The target is an acetyltransferase (GNAT) family protein from Flavobacteriaceae.

Target sequence: MTTTTINQFAIKGLGLRSMDKLIHFVKQLNPNKTEELLRNRLSQMLGFDNYQCFGFYKEDKLIGMIGCWTFIKIYSGKQLAIDNVIIDAHLQSKGYGTQLLNLIETWAKNNKYESIELDAYLANNRAHKFYFGRGHKILGFHMYKKLQ

Starting antibody Fv, with heavy (H:) and light (L:) chains each numbered sequentially: VH: DVQLQESGPSLVKPSQTLSLTCSVTGDSSFLLKLSWIRKFPGNRLEYMGYVGLGEDDYYNPSLKSRISITRDTSKNQYYLDLNSVTTEDTATYYCANGQLSYWGQGTLVTVSA VL: DIVLTQSPATLSVTPGNSVSLSCRASQSVSNYLHWYQQKSHESPRLLIKAASTRASGIPSRFSGSGSGTDFTLSINSVETEDFGMYFCQQQSGGISTFGGGTKLEIK

Co-folded model of the target and the binder:
Amino acid sequence: MTTTTINQFAIKGLGLRSMDKLIHFVKQLNPNKTEELLRNRLSQMLGFDNYQCFGFYKEDKLIGMIGCWTFIKIYSGKQLAIDNVIIDAHLQSKGYGTQLLNLIETWAKNNKYESIELDAYLANNRAHKFYFGRGHKILGFHMYKKLQ
Amino acid sequence: DVQLQESGPSLVKPSQTLSLTCSVTGDSSFLLKLSWIRKFPGNRLEYMGYVGLGEDDYYNPSLKSRISITRDTSKNQYYLDLNSVTTEDTATYYCANGQLSYWGQGTLVTVSA
Amino acid sequence: DIVLTQSPATLSVTPGNSVSLSCRASQSVSNYLHWYQQKSHESPRLLIKAASTRASGIPSRFSGSGSGTDFTLSINSVETEDFGMYFCQQQSGGISTFGGGTKLEIK
């Protein structure tokens, strides 16, 4: 069982049968993409062996999600690569992101992950402040080139 | 490389529960999900379902009332239970990863009186 | 459920010739359509993923095309080891389904 609970907060693995719930969050992070496109992409991602979504719960209510890839990297070993972190946009509370990341880090340590990595967009200063405050360090730059 | 191997009885009587084990060996650190598929006489394939972490699972609606897929992380094993079998459940049963790129060898299960 | 219809059910070919196998979906599956080969007494083998991407180790004589509802597996210059069953499979959300298969046999 992969439920981790701290102070009435929990994470649980979610997959294809929870697609409607997951899309609710994914749309908030991707407002310029159609729901059809996002469903197709998330369905493909959930079909990979090394991709896992977790729902973030407060007292059994789903309030967010986090998407994660598992890699083995030469420089860092078993790595949890955080893809999406979303707390429901309609919720106004302090510390929900902190609680989610605390739960994920506990789960990752218990599952022998050696590192957690993520990318944050350059314009997202709130994310930068949040992750620096949690002890993350910059390892390099994510270089993007559109091919199509 | 990941190796998958099915095991269990080759003959089951009608109305009993069909129980199979998939043993996973090799480099399985990325295998978060496991699927069961069966092939009927006449070469028709049916996806039965998968089990993953937490509530990351899904069962074929045609089997939903009869099927259970579970895991034992300490043994790196996955289990298929199919209740109340009939002769129509005679098939070769396979386990596979979530992407269906690694398959076990399959095990033929005959349901017969 | 999304129904996948494969045609023809049986295809007879002389080695060296090329063939095309059809898979039609009852509703759009975008490009989340995969092709498998199964020879007698063997497990299925993934040939093509996401409509057109060859899986690792698959010879270049195999290719896939299509999107939405109409998909084709092409085998250029069929070899004797290619005879067997071919299945399409969709994984576009919900429960995965397989086509009924095409038997490729020697003419």

All structures and binding outcomes here are predictions, with no laboratory measurement behind them.

Round 1 tests H:N97K in CDR-H3, where H:Asn97 hydrogen-bonds to and rests against the target's Asp49. Computed binding goes down, so the starting design remains the incumbent. The lysine only grazes Asp49, and H:Gln99 loses its hydrogen bond to that residue's backbone. A short, well-placed amide seems to suit this aspartate better than a long side chain of opposite charge.

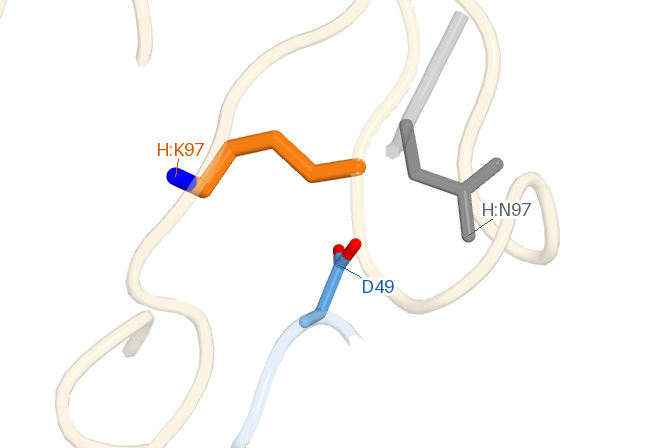
H:N97K beside target Asp49, with the old side chain in gray, the new one in orange and the target in blue. In every panel, a dashed line is a polar contact in that particular model; the text goes by what most predictions agree on, which may be fewer bonds.

Round 2 makes H:D57W in CDR-H2, replacing an aspartate that forms a salt bridge with target Arg17. The variant is predicted to bind better and becomes the incumbent. The tryptophan lies against Arg17 and hydrogen-bonds to it through the main chain, while H:Glu55 takes over the salt bridge. Adding packing while keeping the arginine paired probably outweighs a lost contact between H:Leu53 and target Thr2.

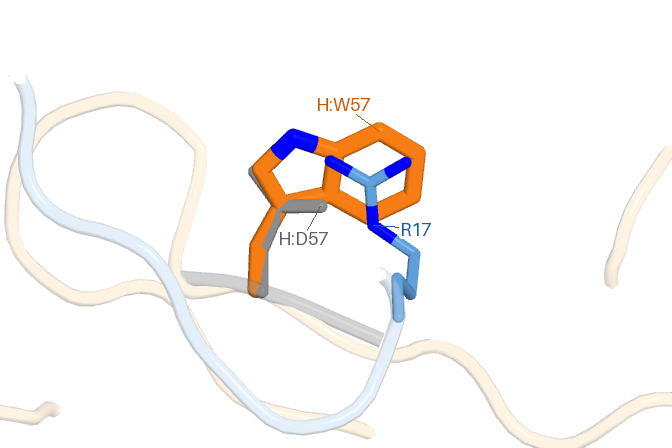
H:D57W beside target Arg17.

In round 3, H:Q99N shortens a CDR-H3 glutamine that packs against target Phe48 and Asp49 and hydrogen-bonds with the latter. The result is inferior by the score. Asparagine still touches Asp49 but loses the hydrogen bonds and Phe48, apparently for lack of reach. A new bond from the H:Ser29 backbone to target Lys78 does not compensate.

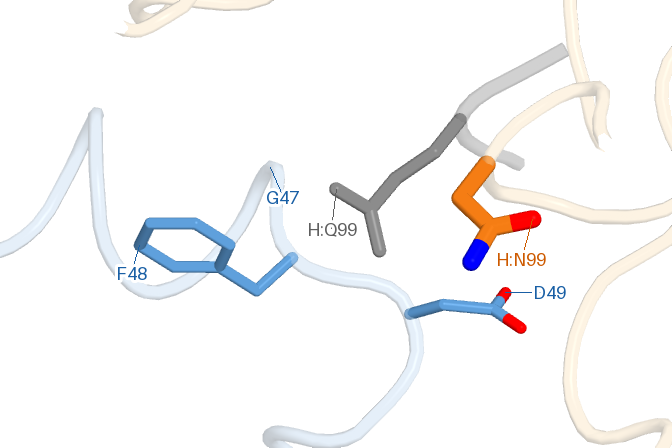
H:Q99N with target Gly47, Phe48 and Asp49.

Round 4 introduces H:D56H in CDR-H2. The aspartate lies along target Leu14 and Gly15 and shares a backbone hydrogen bond with Gly13. By the model, the variant is less likely to bind. Histidine keeps those contacts, reaches target Leu46 and hydrogen-bonds to Gln52, so the contacts alone do not explain the decline.

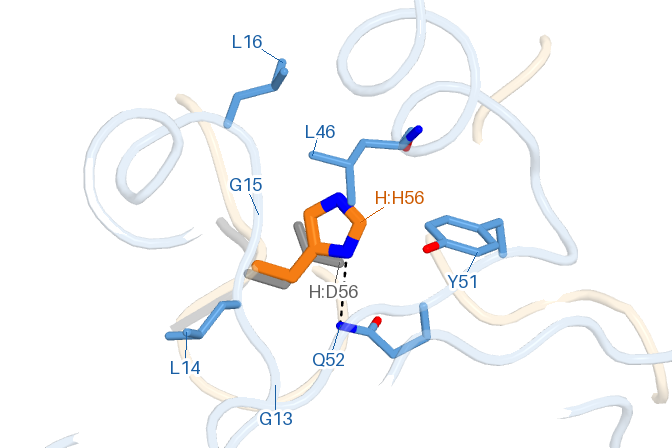
H:D56H among target Gly13, Leu14, Gly15, Leu46 and Gln52.

Round 5 tries H:Y50N, at a CDR-H2 tyrosine that only brushes target Gly15 and Leu16 in the incumbent. Computed binding drops. Asparagine finds no lasting partner on the target, and the H:Gln99 backbone loses its hydrogen bond to target Asp49. The tyrosine's bulk may help position neighboring binder residues.

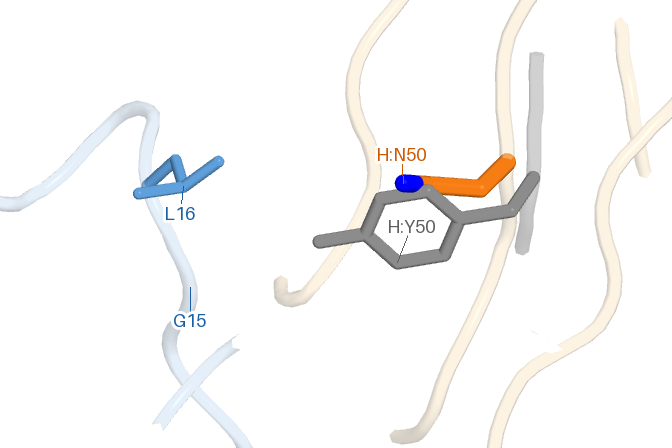
H:Y50N near target Gly15 and Leu16.

Round 6 changes both chains with H:Q99E + L:Y32R. H:Gln99 holds target Phe48 and Asp49, while L:Tyr32 in CDR-L1 touches and hydrogen-bonds to target Gln44. The pair is superior by the score, and both substitutions are carried forward. Glutamate preserves the glutamine's contacts despite bringing a like charge close to Asp49. Arginine still rests on Gln44 and hydrogen-bonds to target Ser43 and the Asn40 backbone, while H:Leu53 regains target Thr2. The arginine's bonds to the helix are a plausible source of the gain, but neither substitution is tested alone.

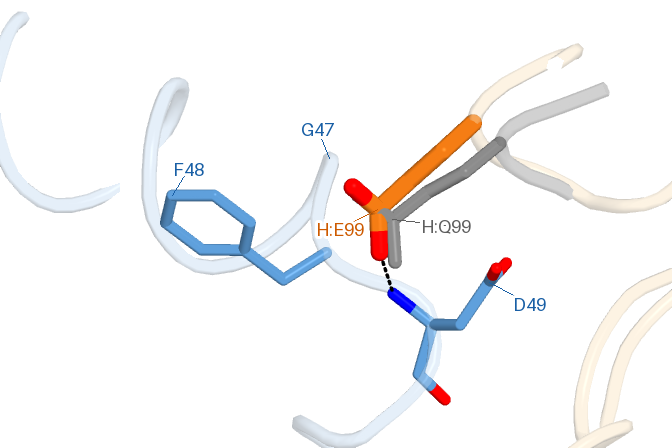
H:Q99E with target Gly47, Phe48 and Asp49.

In round 7, H:L53N replaces a CDR-H2 leucine nestled against target Thr2, Gln52 and Phe54. Computed binding is about the same, and the incumbent stays. Asparagine trades that packing for a hydrogen bond to Gln52, and H:Leu32 picks up contact with target Asp49. The gains and losses appear to cancel.

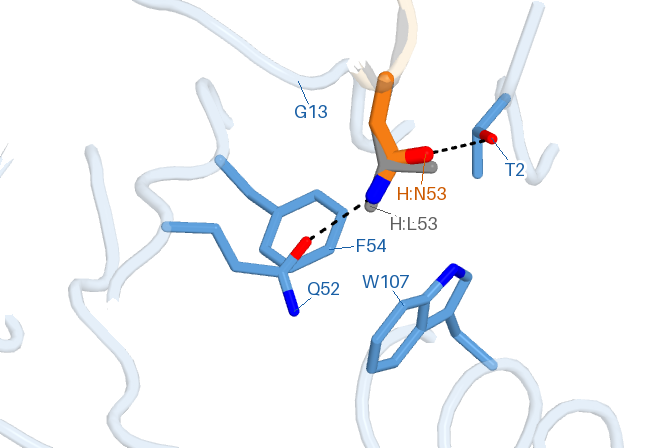
H:L53N among target Thr2, Gln52, Phe54 and Trp107.

Round 8 combines H:G54D + H:W57F in CDR-H2. The glycine skims target Met1, Thr2 and Gly13, and the tryptophan lies against Arg17. The variant is predicted to bind about as well as the incumbent and is not kept. Aspartate hydrogen-bonds to target Thr3 and Gly13 and touches Lys12, while phenylalanine retains the Arg17 packing without the backbone hydrogen bond. One change may offset the other, or both may be neutral.

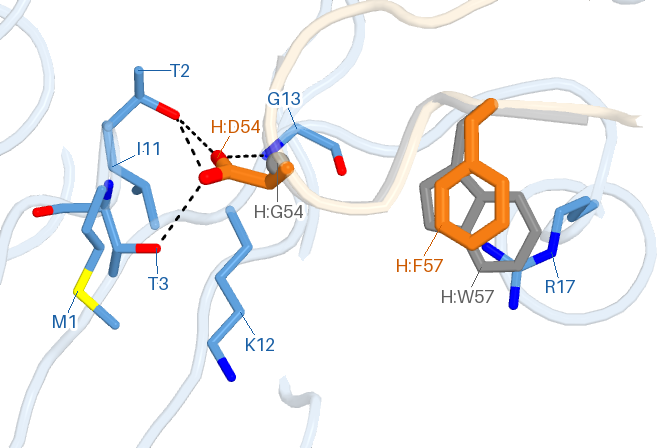
H:G54D + H:W57F with target Thr3, Lys12, Gly13 and Arg17.

Round 9 applies H:Y50K to the tyrosine at the edge of target Gly15 and Leu16. By the score, the two designs are roughly level, so tyrosine stays. Lysine makes only glancing contact with target Leu46. Its long stem and polar tip may stand in for tyrosine in a way the short asparagine cannot.

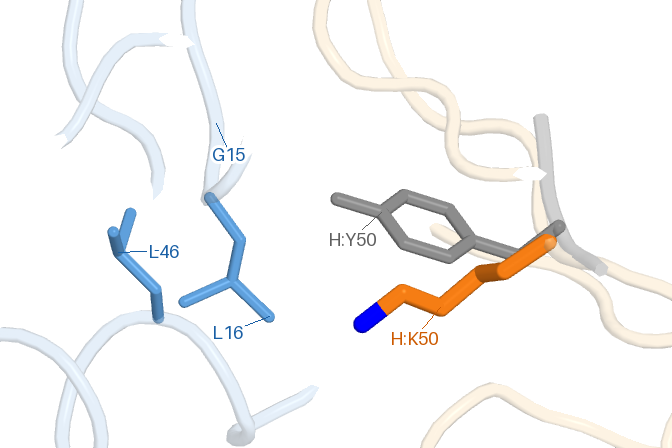
H:Y50K near target Gly15, Leu16 and Leu46.

Round 10 replaces the same lightly engaged tyrosine through H:Y50L. Computed binding goes down sharply. Leucine has no stable contact with the target, H:Glu55 loses its salt bridge and backbone hydrogen bond to target Arg17, and H:Asp56 loses its backbone bond to target Gly13. Taken together, the substitutions here suggest that a long, polar-tipped side chain supports the surrounding loops.

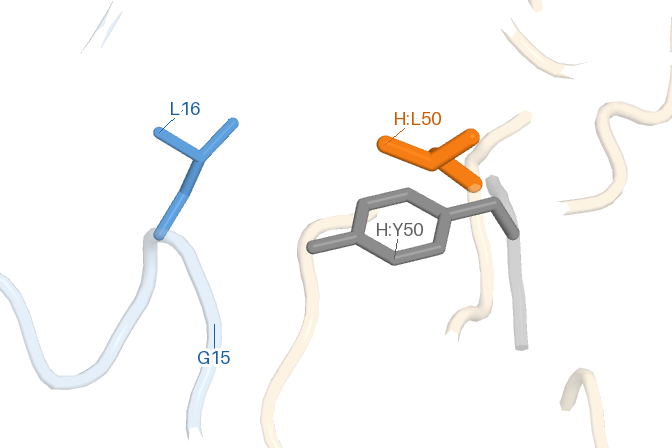
H:Y50L near target Gly15 and Leu16.

Round 11 pairs H:L53I + H:D56S. The leucine contacts target Thr2, Gln52 and Phe54, and the aspartate runs along Gly13 to Gly15. This design is predicted to bind worse. Isoleucine exchanges Thr2 for target Trp107, while serine keeps the Gly13 backbone bond and Leu14 but loses Gly15. Either the branching of isoleucine or the smaller size of serine could be responsible.

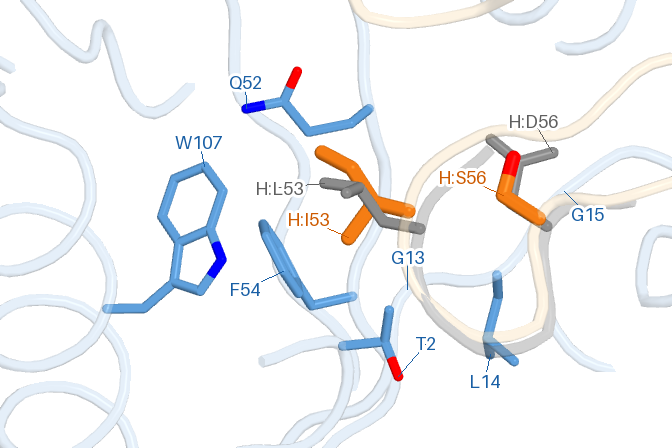
H:L53I + H:D56S with target Thr2, Gly13 to Gly15, Gln52, Phe54 and Trp107.

Round 12 moves to CDR-H1 with H:F30Y + H:K33I. The phenylalanine sits against target Asn50, Thr70, Phe71 and Ile72, and the lysine hydrogen-bonds to the backbone of target Leu46 and Phe48. The model rates the variant less likely to bind. Tyrosine gains a bond to the Ile72 backbone but loses Phe71, and isoleucine scarcely reaches the target. Losing the lysine's amino group, a good donor to backbone carbonyls, is a likely cost, although the two effects are not separated.

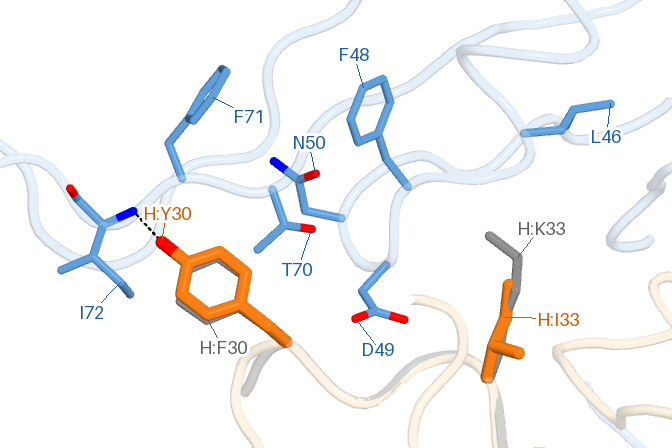
H:F30Y + H:K33I with target Leu46, Phe48, Asn50 and Thr70 to Ile72.

Round 13 tests H:K33E + H:G98Y, altering that same lysine and a CDR-H3 glycine whose backbone hydrogen-bonds to target Asp49. The variant is far inferior by the score. The model cannot place it reliably on the target, so its contacts are unknown. Glutamate cannot donate the lysine's hydrogen bonds and may repel Asp49, and the tyrosine ring might also crowd the loop.

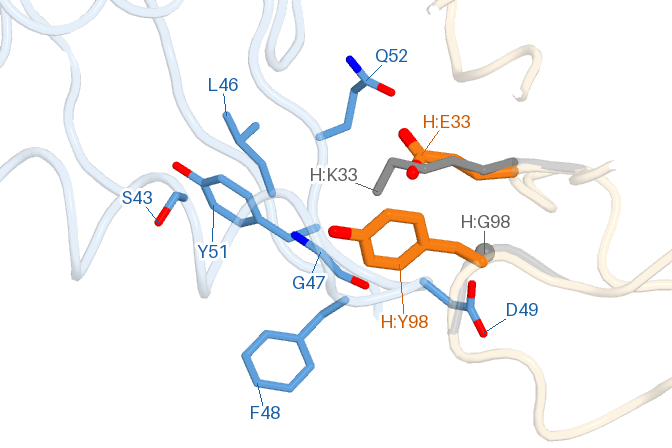
H:K33E + H:G98Y laid onto the earlier design's pose, near target Leu46 to Asp49 and Tyr51.

In round 14, L:S92K lengthens a CDR-L3 serine that is in faint contact with target Ser43. Computed binding hardly moves, and serine is retained. Lysine merely grazes target Asn40, and H:Asp56 loses its backbone bond to target Gly13. This light-chain position seems to contribute little with either residue.

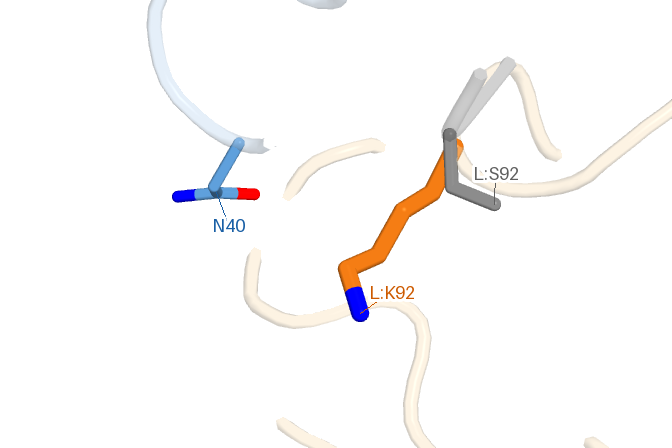
L:S92K near target Asn40.

Round 15 makes H:G98R, at the glycine whose backbone bonds to target Asp49. The variant is predicted to bind better and becomes the incumbent. Arginine keeps that bond and lays its side chain against target Gly47 and Asp49, while H:Asp56 gains a hydrogen bond to target Gln52. The flexible side chain probably fills space that glycine leaves empty, and its charge may ease the repulsion between H:Glu99 and Asp49, although no salt bridge appears.

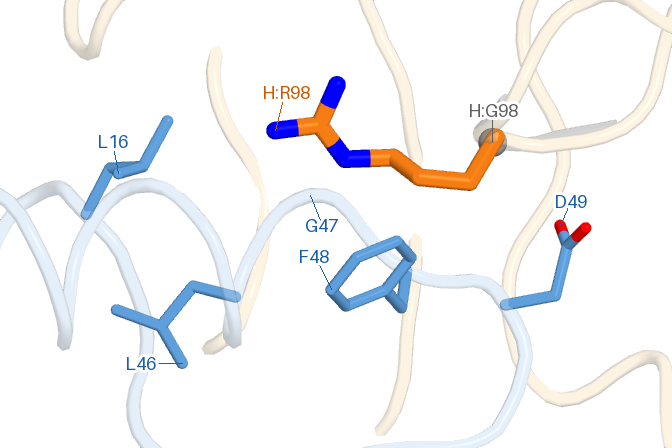
H:G98R with target Leu16 and Leu46 to Asp49.

The best design overall carries H:D57W + H:G98R + H:Q99E + L:Y32R. It is predicted to bind far better than the starting antibody, and its interface is modelled with confidence.

Final sequence: VH: DVQLQESGPSLVKPSQTLSLTCSVTGDSSFLLKLSWIRKFPGNRLEYMGYVGLGEDWYYNPSLKSRISITRDTSKNQYYLDLNSVTTEDTATYYCANRELSYWGQGTLVTVSA VL: DIVLTQSPATLSVTPGNSVSLSCRASQSVSNRLHWYQQKSHESPRLLIKAASTRASGIPSRFSGSGSGTDFTLSINSVETEDFGMYFCQQQSGGISTFGGGTKLEIK

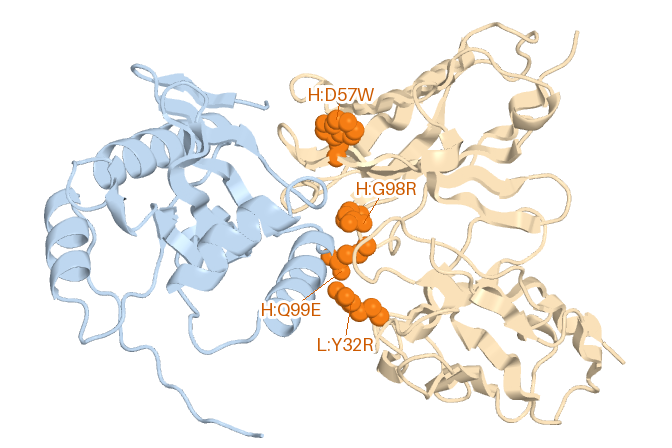
The final complex, with the target in pale blue, the binder in pale orange and the substituted side chains as orange spheres.

The predictions favor a binder that surrounds the target's Leu46 to Tyr51 segment with hydrogen bonds. H:Lys33 supplies a donor for the backbone, H:Asn97 a short amide for Asp49, and H:Arg98 a long side chain against Gly47 and Asp49. Position H:99 appears to need the reach of glutamine or glutamate. On the neighboring helix, L:Arg32, introduced together with H:Glu99, offers donors to target Asn40 and Ser43.

Along the target's Lys12 to Arg17 stretch, the favored arrangement keeps H:Asp56 and meets Arg17 with both the acidic H:Glu55 and the aromatic H:Trp57 and H:Tyr58. Further packing comes from H:Phe30 on target Thr70 to Ile72 and from H:Leu53 on Gln52, Phe54 and Trp107, although asparagine is tolerated at H:53.

The predictions argue against asparagine or leucine at H:50, histidine at H:56, lysine at H:97 and a shorter side chain at H:99. Both paired substitutions that remove H:Lys33 also lower computed binding, so that lysine is best kept.